Researcher: A tryptophan on one of the target's helices, flanked by leucines and arginines, marks this site on an ATP-binding protein from Streptomyces. The binder is a 76-residue minibinder.

Target sequence: MNPLNLPAGALCALIGPPGSGKSTFARTHFKSTEIVSSDFCRALVADDENDQSATGDAFEVLYSIADKRLKRGLLTVIDATNLRGPDRLWLLGRARYWQCPLVAVLFDVLLGIVQAQNAARDRVVPSGVVAEFHALLPTVDQLHDEGWDTVHLASTIIPARDHGLRTVPKGGTR

Starting binder: MKYRPLSESERRFLKFVARQLRRMIEELGSEEAAEALEKVEAVLDGNYPAKVFYELFDELQERNPEWFRNADLDDQ

In silico complex, binder last:
């Protein structure tokens, strides 16, 4: 197992296109109360995770929850695409105000793999939309230039497969 | 020393803020973004306190939600 060693009270943004595995990663590594999902917030305000007319309200709710958690020094994981600078700017501004450690997890997955994973889901985003979001992926250097303290590549973080019963995770041994 | 030195991550953040404010000036014609940009540049030059700017930016985030909202799709 390659545990993600986040500082206490960190803001952790998951960054990647639809189909890149962000929500699965979040559920694997974090408590449900630590995860603030744009999808879930959209469902809360509109009864439909896919209702794009509710996106503004959904992000307002997401930002409010995140801000309240950061104020309390609680680990906060933002499960959204976070592919555009304005979304990341808001998160960074709040974390800077609260003096929280800033962690990004980048889902830099090849487009073909993302599209295959997206096509295999219960809810499928059109492949053209996936490609548009994939084209927005920042680089590790771009994220560092924004002021993130740590940038992780999701591909280097080994989930707890076999639940620790068989193959010992290579990262977990140092 | 007029104000404490900025950390490297703070300096990078403030430069990122400046880039975003320039886009908001160009795209939205925002006078608030132009005023904020002047303050960010002053912080970078050591002529304005970073903590005061962070408090101002917190208020600007609340007043200007359209600066930060993007269309987003669920990823499962």
């Amino acid at each position: 197992m390659n545990p993600l060693n986040l500082p206490a009270g960190a803001l952790c943004a998951l960054i990647g296109p639809p189909g890149s595995g962000k929500s699965t990663f979040a559920r694997t590594h974090f408590k449900s109360t630590e995860i603030v999902s744009s999808d879930f917030c959209r469902a809360l305000v509109a009864d439909d995770e896919n209702d794009q007319s509710a996106t503004g309200d959904a992000f307002e709710v997401l930002y409010s929850i995140a801000d309240k958690r950061l104020k309390r020094g609680l680990l906060t994981v933002i499960d959204a695409t976070n592919l555009r600078g304005p979304d990341r700017l808001w998160l960074l501004g709040r974390a800077r105000y609260w003096q929280c450690p800033l962690v990004a997890v980048l889902f830099d997955v090849l487009l073909g793999i993302v599209q295959a994973q997206n096509a295999a889901r219960d809810r499928v985003v059109p492949s053209g939309v996936v490609a548009e979001f994939h084209a927005l992926l920042p680089t590790v250097d771009q994220l560092h230039d924004e002021g993130w303290d740590t940038v992780h590549l999701a591909s280097t973080i080994i989930p707890a497969r076999d639940h620790g019963l068989r193959t010992v995770p290579k990262g977990g041994t140092r | 020393m007029k104000y404490r030195p900025l950390s490297e991550s703070e300096r990078r953040f403030l430069k990122f803020v400046a880039r975003q404010l320039r886009r908001m000036i160009e795209e939205l014609g925002s006078e608030e973004a132009a005023e904020a940009l002047e303050k960010v540049e002053a912080v970078l030059d050591g002529n304005y306190p970073a903590k005061v700017f962070y408090e101002l930016f917190d208020e600007l985030q609340e007043r200007n939600p359209e600066w930060f909202r993007n269309a987003d799709l669920d990823d499962q």

How do the two meet?

Modeller: Structures and outcomes here are all computed, with each effect judged from a predicted interface and none measured in a lab. The binder's first and third helices lie against the target helix carrying L89, W90, L92, G93, R94, R96 and Y97. The binder's tail reaches toward target R84.

Researcher: What does the binder mutation F16M do?

Modeller: Predicted affinity falls. In the first helix, F16 rests against target L89, L92 and E146, whereas the methionine design has no reliable binding pose. A flexible chain may fill that patch less well than a flat ring. The starting design remains the running best.

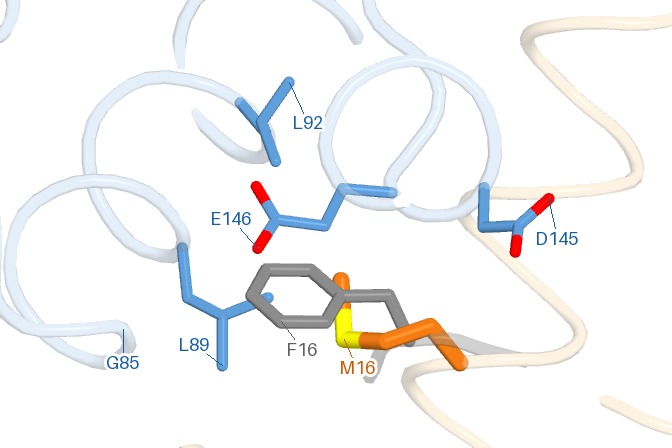
F16M near target L89, L92 and E146, with the old side chain gray, the new one orange and target residues blue. In every panel, a dashed line is a polar contact in that particular model; the text counts only contacts that most of the models share.

Researcher: And F16W/D58H?

Modeller: The pair is expected to enhance affinity and becomes the running best. W16 covers the same target L89, L92 and E146 with a larger ring. In the third helix, D58 made a salt bridge with target R94, and H58 instead hydrogen-bonds to that arginine while still lying against it. Because the mutations come together, neither can take the credit.

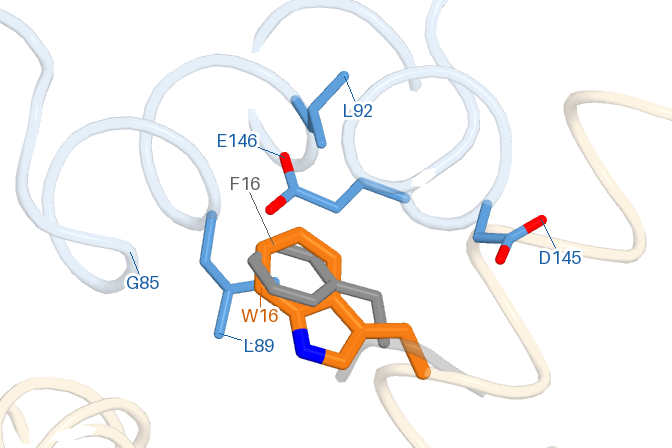
F16W beside target G85, L89, L92 and E146.

Researcher: What happens when S9H is added?

Modeller: There is a large predicted loss, so the serine stays. Near the start of the first helix, S9 hydrogen-bonds to target R96 and D149 and sits close against G147. With histidine, no convincing pose emerges. The space probably suits a small polar group and cannot accommodate a ring.

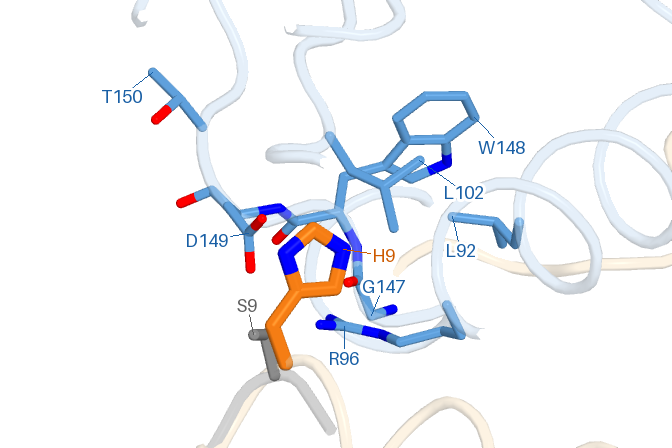
S9H laid onto the earlier pose, near target R96, G147 and D149.

Researcher: How about Y54L/R69F?

Modeller: Predicted affinity falls sharply, and the pair is dropped. Y54, in the third helix, lies against target R96 and Y97, while R69 in the tail only grazes target P86. The mutant's placement is uncertain. Losing the tyrosine ring is a plausible cause, since it has more contact to lose, but R69F may contribute.

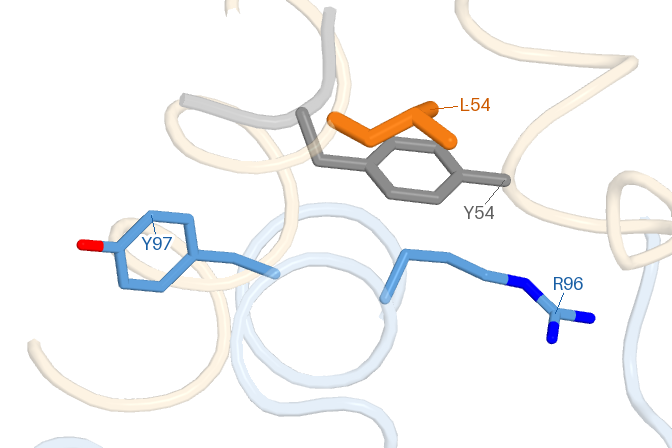
Y54L laid onto the earlier pose, beside target R96 and Y97.

Researcher: What does D72Q do?

Modeller: Predicted affinity is essentially unchanged. D72 is a tail residue with no consistent target contact. Glutamine removes its charge and brushes target R84, and the pose shifts, but neither brings a clear advantage. The running best keeps D72.

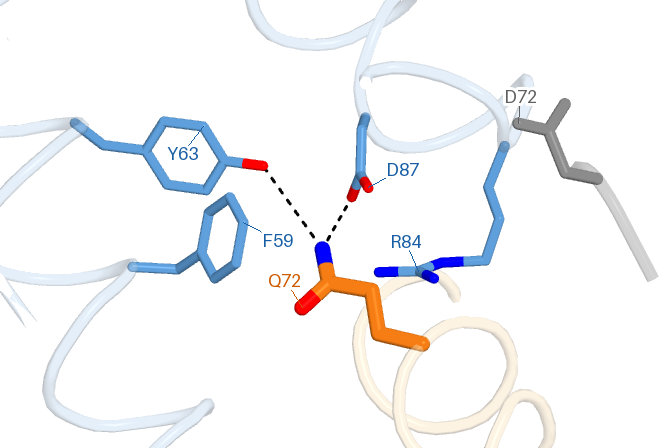
D72Q near target R84 and D87, with the old binder laid onto the new pose.

Researcher: What about Y54W?

Modeller: The predicted effect is strongly negative, and Y54 is retained. Tyrosine's contact with target R96 and Y97 gives way to a complex that cannot be modelled with confidence. This is a single mutation, so being aromatic is evidently not enough here. Tryptophan may be too broad, or the tyrosine hydroxyl may matter.

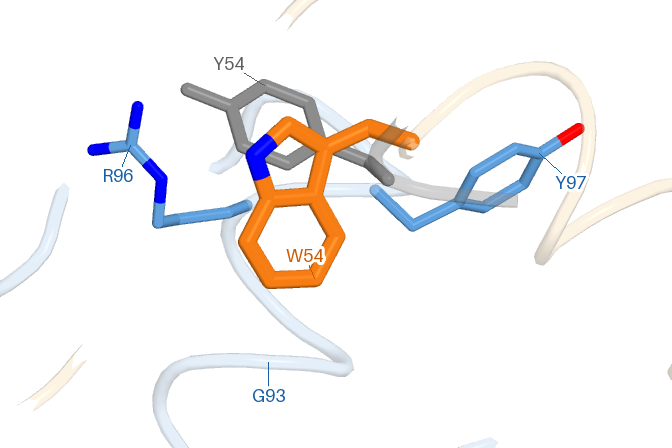
Y54W beside target G93, R96 and Y97.

Researcher: And R12N/Y54A?

Modeller: That design is expected to reduce affinity greatly and is set aside. From the first helix, R12 hydrogen-bonds to the backbone of target H144 and lies against H144 and D145. Asparagine is much shorter and uncharged, while alanine removes the ring that meets target R96 and Y97. No dependable pose remains, and either mutation could be responsible.

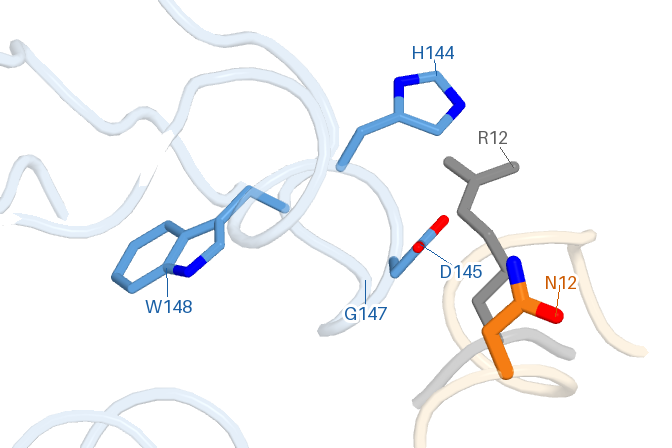
R12N laid onto the earlier pose, near target H144 and D145.

Researcher: How does R12Q/V17P fare?

Modeller: Predicted affinity falls steeply, with no settled pose, so neither mutation is kept. Glutamine lacks the arginine's reach and positive charge toward target H144 and D145. Binder V17 has only a glancing contact with target L89, but it lies within the first helix, where proline breaks backbone hydrogen bonding. A distorted helix could explain the result without any help from R12Q.

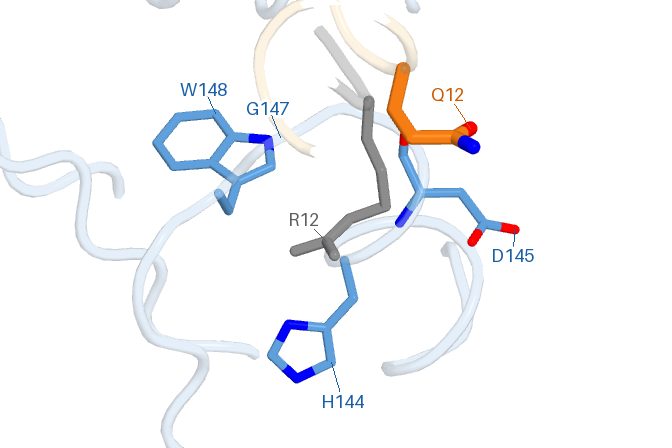
R12Q near target H144, D145 and G147.

Researcher: What is the outcome for E10T/Y54F?

Modeller: A large predicted loss, leaving the running best as it is. T10, in the first helix, touches target R96 as E10 did, and F54 still meets target R96 and Y97. However, the pose shifts, and binder W16 loses contact with target L92 and E146. The missing charge at position 10 or the missing hydroxyl at 54 might upset the alignment, though the local contacts do not show which.

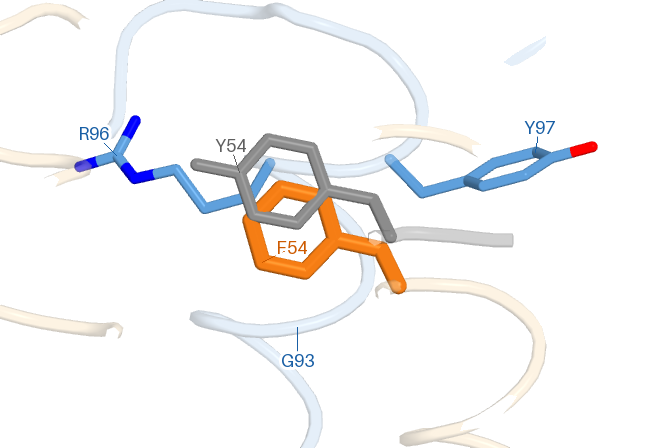
Y54F beside target G93, R96 and Y97.

Researcher: What does F13Y do?

Modeller: Predicted affinity rises, and Y13 joins W16 and H58 in the running best. In the first helix, F13 lay across target L89, L92, G93 and R96, whereas Y13 keeps to L92 and R96. Elsewhere, the backbone of binder S9 gains a hydrogen bond to target R96, binder Q61 gains one to the backbone of target W90, and binder H58 reaches target Y97.

Some contacts disappear: binder S9, R12 and Y54 no longer lie against target D149, H144 and Y97, respectively. The added hydroxyl has no identified hydrogen bond to the target, so the benefit may come from a subtle reseating of both helices.

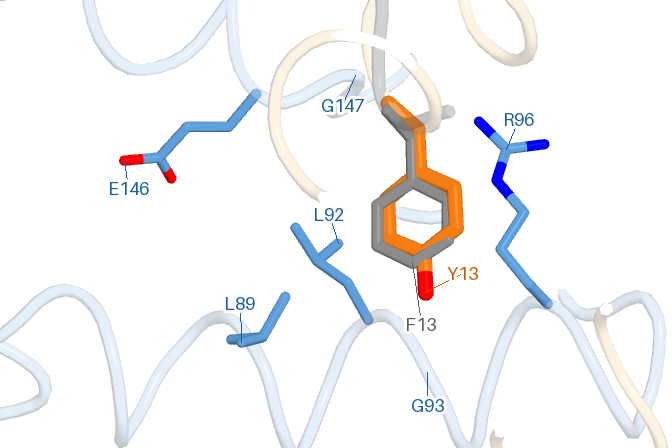
F13Y among target L89, L92, G93 and R96.

Researcher: And W16F in this background?

Modeller: The predicted effect is positive, so the running best returns to phenylalanine. W16 touches target G85, R88, L89, L92 and E146, and F16 keeps all but R88. Binder Y13 settles against target G93, while binder Q61 gives up a hydrogen bond to target R94. The smaller ring may let its neighbour sit more snugly. This also hints that D58H drove the earlier paired gain, although tryptophan might behave differently beside F13.

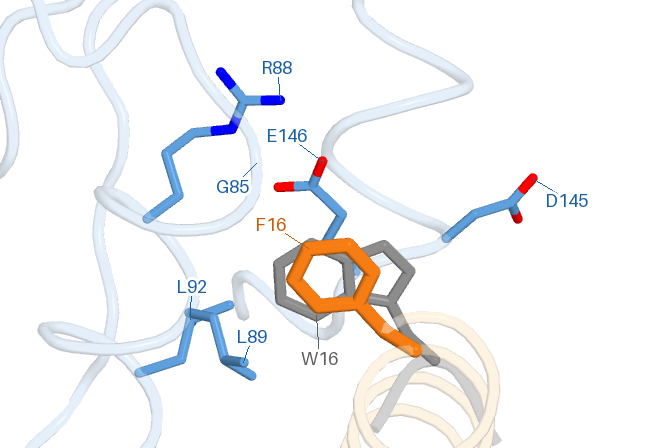
W16F near target G85, R88, L89, L92 and E146.

Researcher: What about R12Q/Q20N?

Modeller: Predicted affinity falls heavily, and the pair is discarded. Binder R12 now rests on target D145, and Q20, farther along the first helix, rests on target L89. Both mutations shorten a side chain, and the binder finds no trustworthy pose. Each design replacing R12 has shown a predicted loss, but always with a second mutation, so the arginine's own importance is unproven.

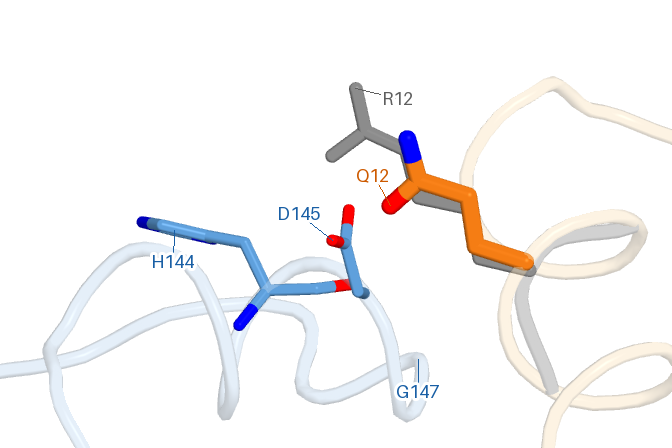
R12Q laid onto the earlier pose, near target H144, D145 and G147.

Researcher: How does L73V compare?

Modeller: The predicted effect is neutral, and leucine stays. In the running best, this tail residue leans on target F133, which the shorter valine scarcely reaches. That hydrophobic contact appears to contribute little.

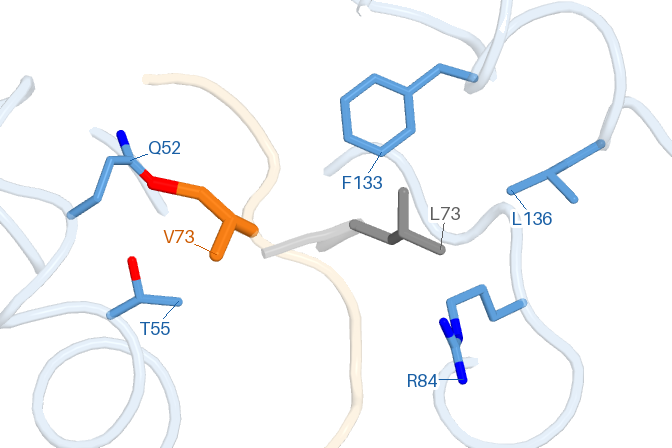
L73V near target Q52, R84 and F133.

Researcher: And F16L?

Modeller: It is expected to reduce affinity substantially, so F16 remains. The ring spans target G85, L89, L92 and E146, while the leucine design yields no credible pose. Together with methionine, this suggests that hydrophobicity alone is insufficient and that the patch prefers a flat aromatic face.

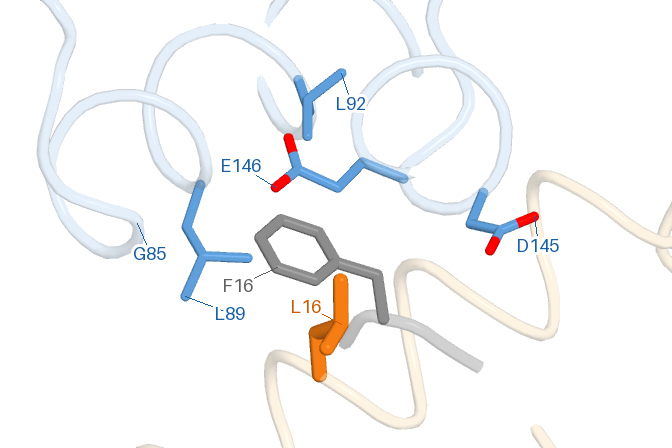
F16L beside target G85, L89, L92 and E146.

Researcher: What does L73Y do?

Modeller: Predicted affinity holds about level, and the running best is unchanged. Tyrosine keeps leucine's contact with target F133 and adds V129, while binder N70 picks up target F59. These extra contacts bring no clear benefit, perhaps because the tail is flexible.

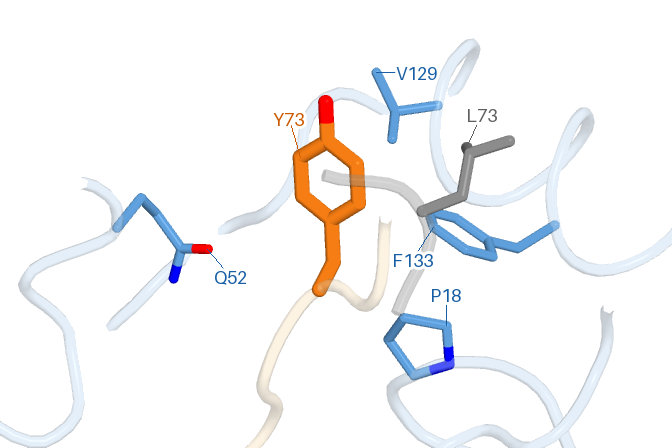
L73Y near target V129 and F133, with the old binder laid onto the new pose.

Researcher: Which design is best overall?

Modeller: The one carrying F13Y/D58H, with the original F16 restored. It shows a large predicted gain over the start, and its interface is modelled with confidence.

Final binder: MKYRPLSESERRYLKFVARQLRRMIEELGSEEAAEALEKVEAVLDGNYPAKVFYELFHELQERNPEWFRNADLDDQ

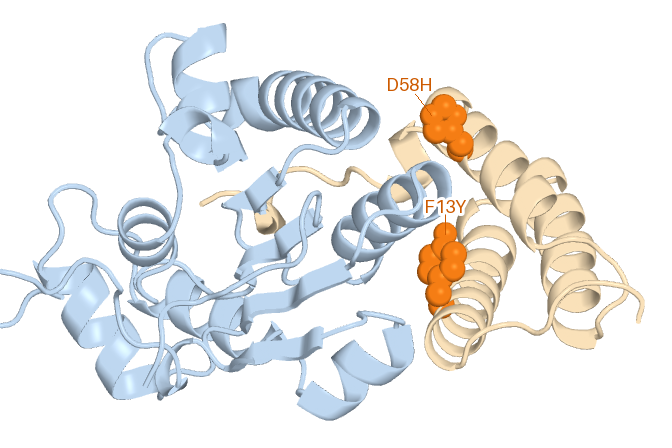
The final complex, with the target pale blue, the binder pale orange and side chains that differ from the start as orange spheres.

Researcher: So what does this target want from a binder?

Modeller: The predictions favor two helices fitted closely against the target surface from L89 to Y97. On the first, they favor a small polar serine at 9 beside target R96, tyrosine at 13 over target L92, G93 and R96, and phenylalanine at 16 against target L89, L92 and E146. Keeping binder R12 by target D145 and Q20 by target L89 is prudent, though neither is tested alone.

On the third helix, they favor tyrosine at 54 against target R96. Histidine at 58 suits target R94 and Y97, with its individual benefit inferred. Binder F57, Q61 and the tail's F68 cover target L89, W90 and G93, and binder E62 forms a salt bridge with target R94, but these positions are never varied.

The predictions argue against histidine at 9, methionine or leucine at 16, and replacing Y54, most directly with tryptophan. Proline within the first helix is also a likely liability. Tail positions 72 and 73 tolerate the mutations tried, but extra contact there brings no predicted gain.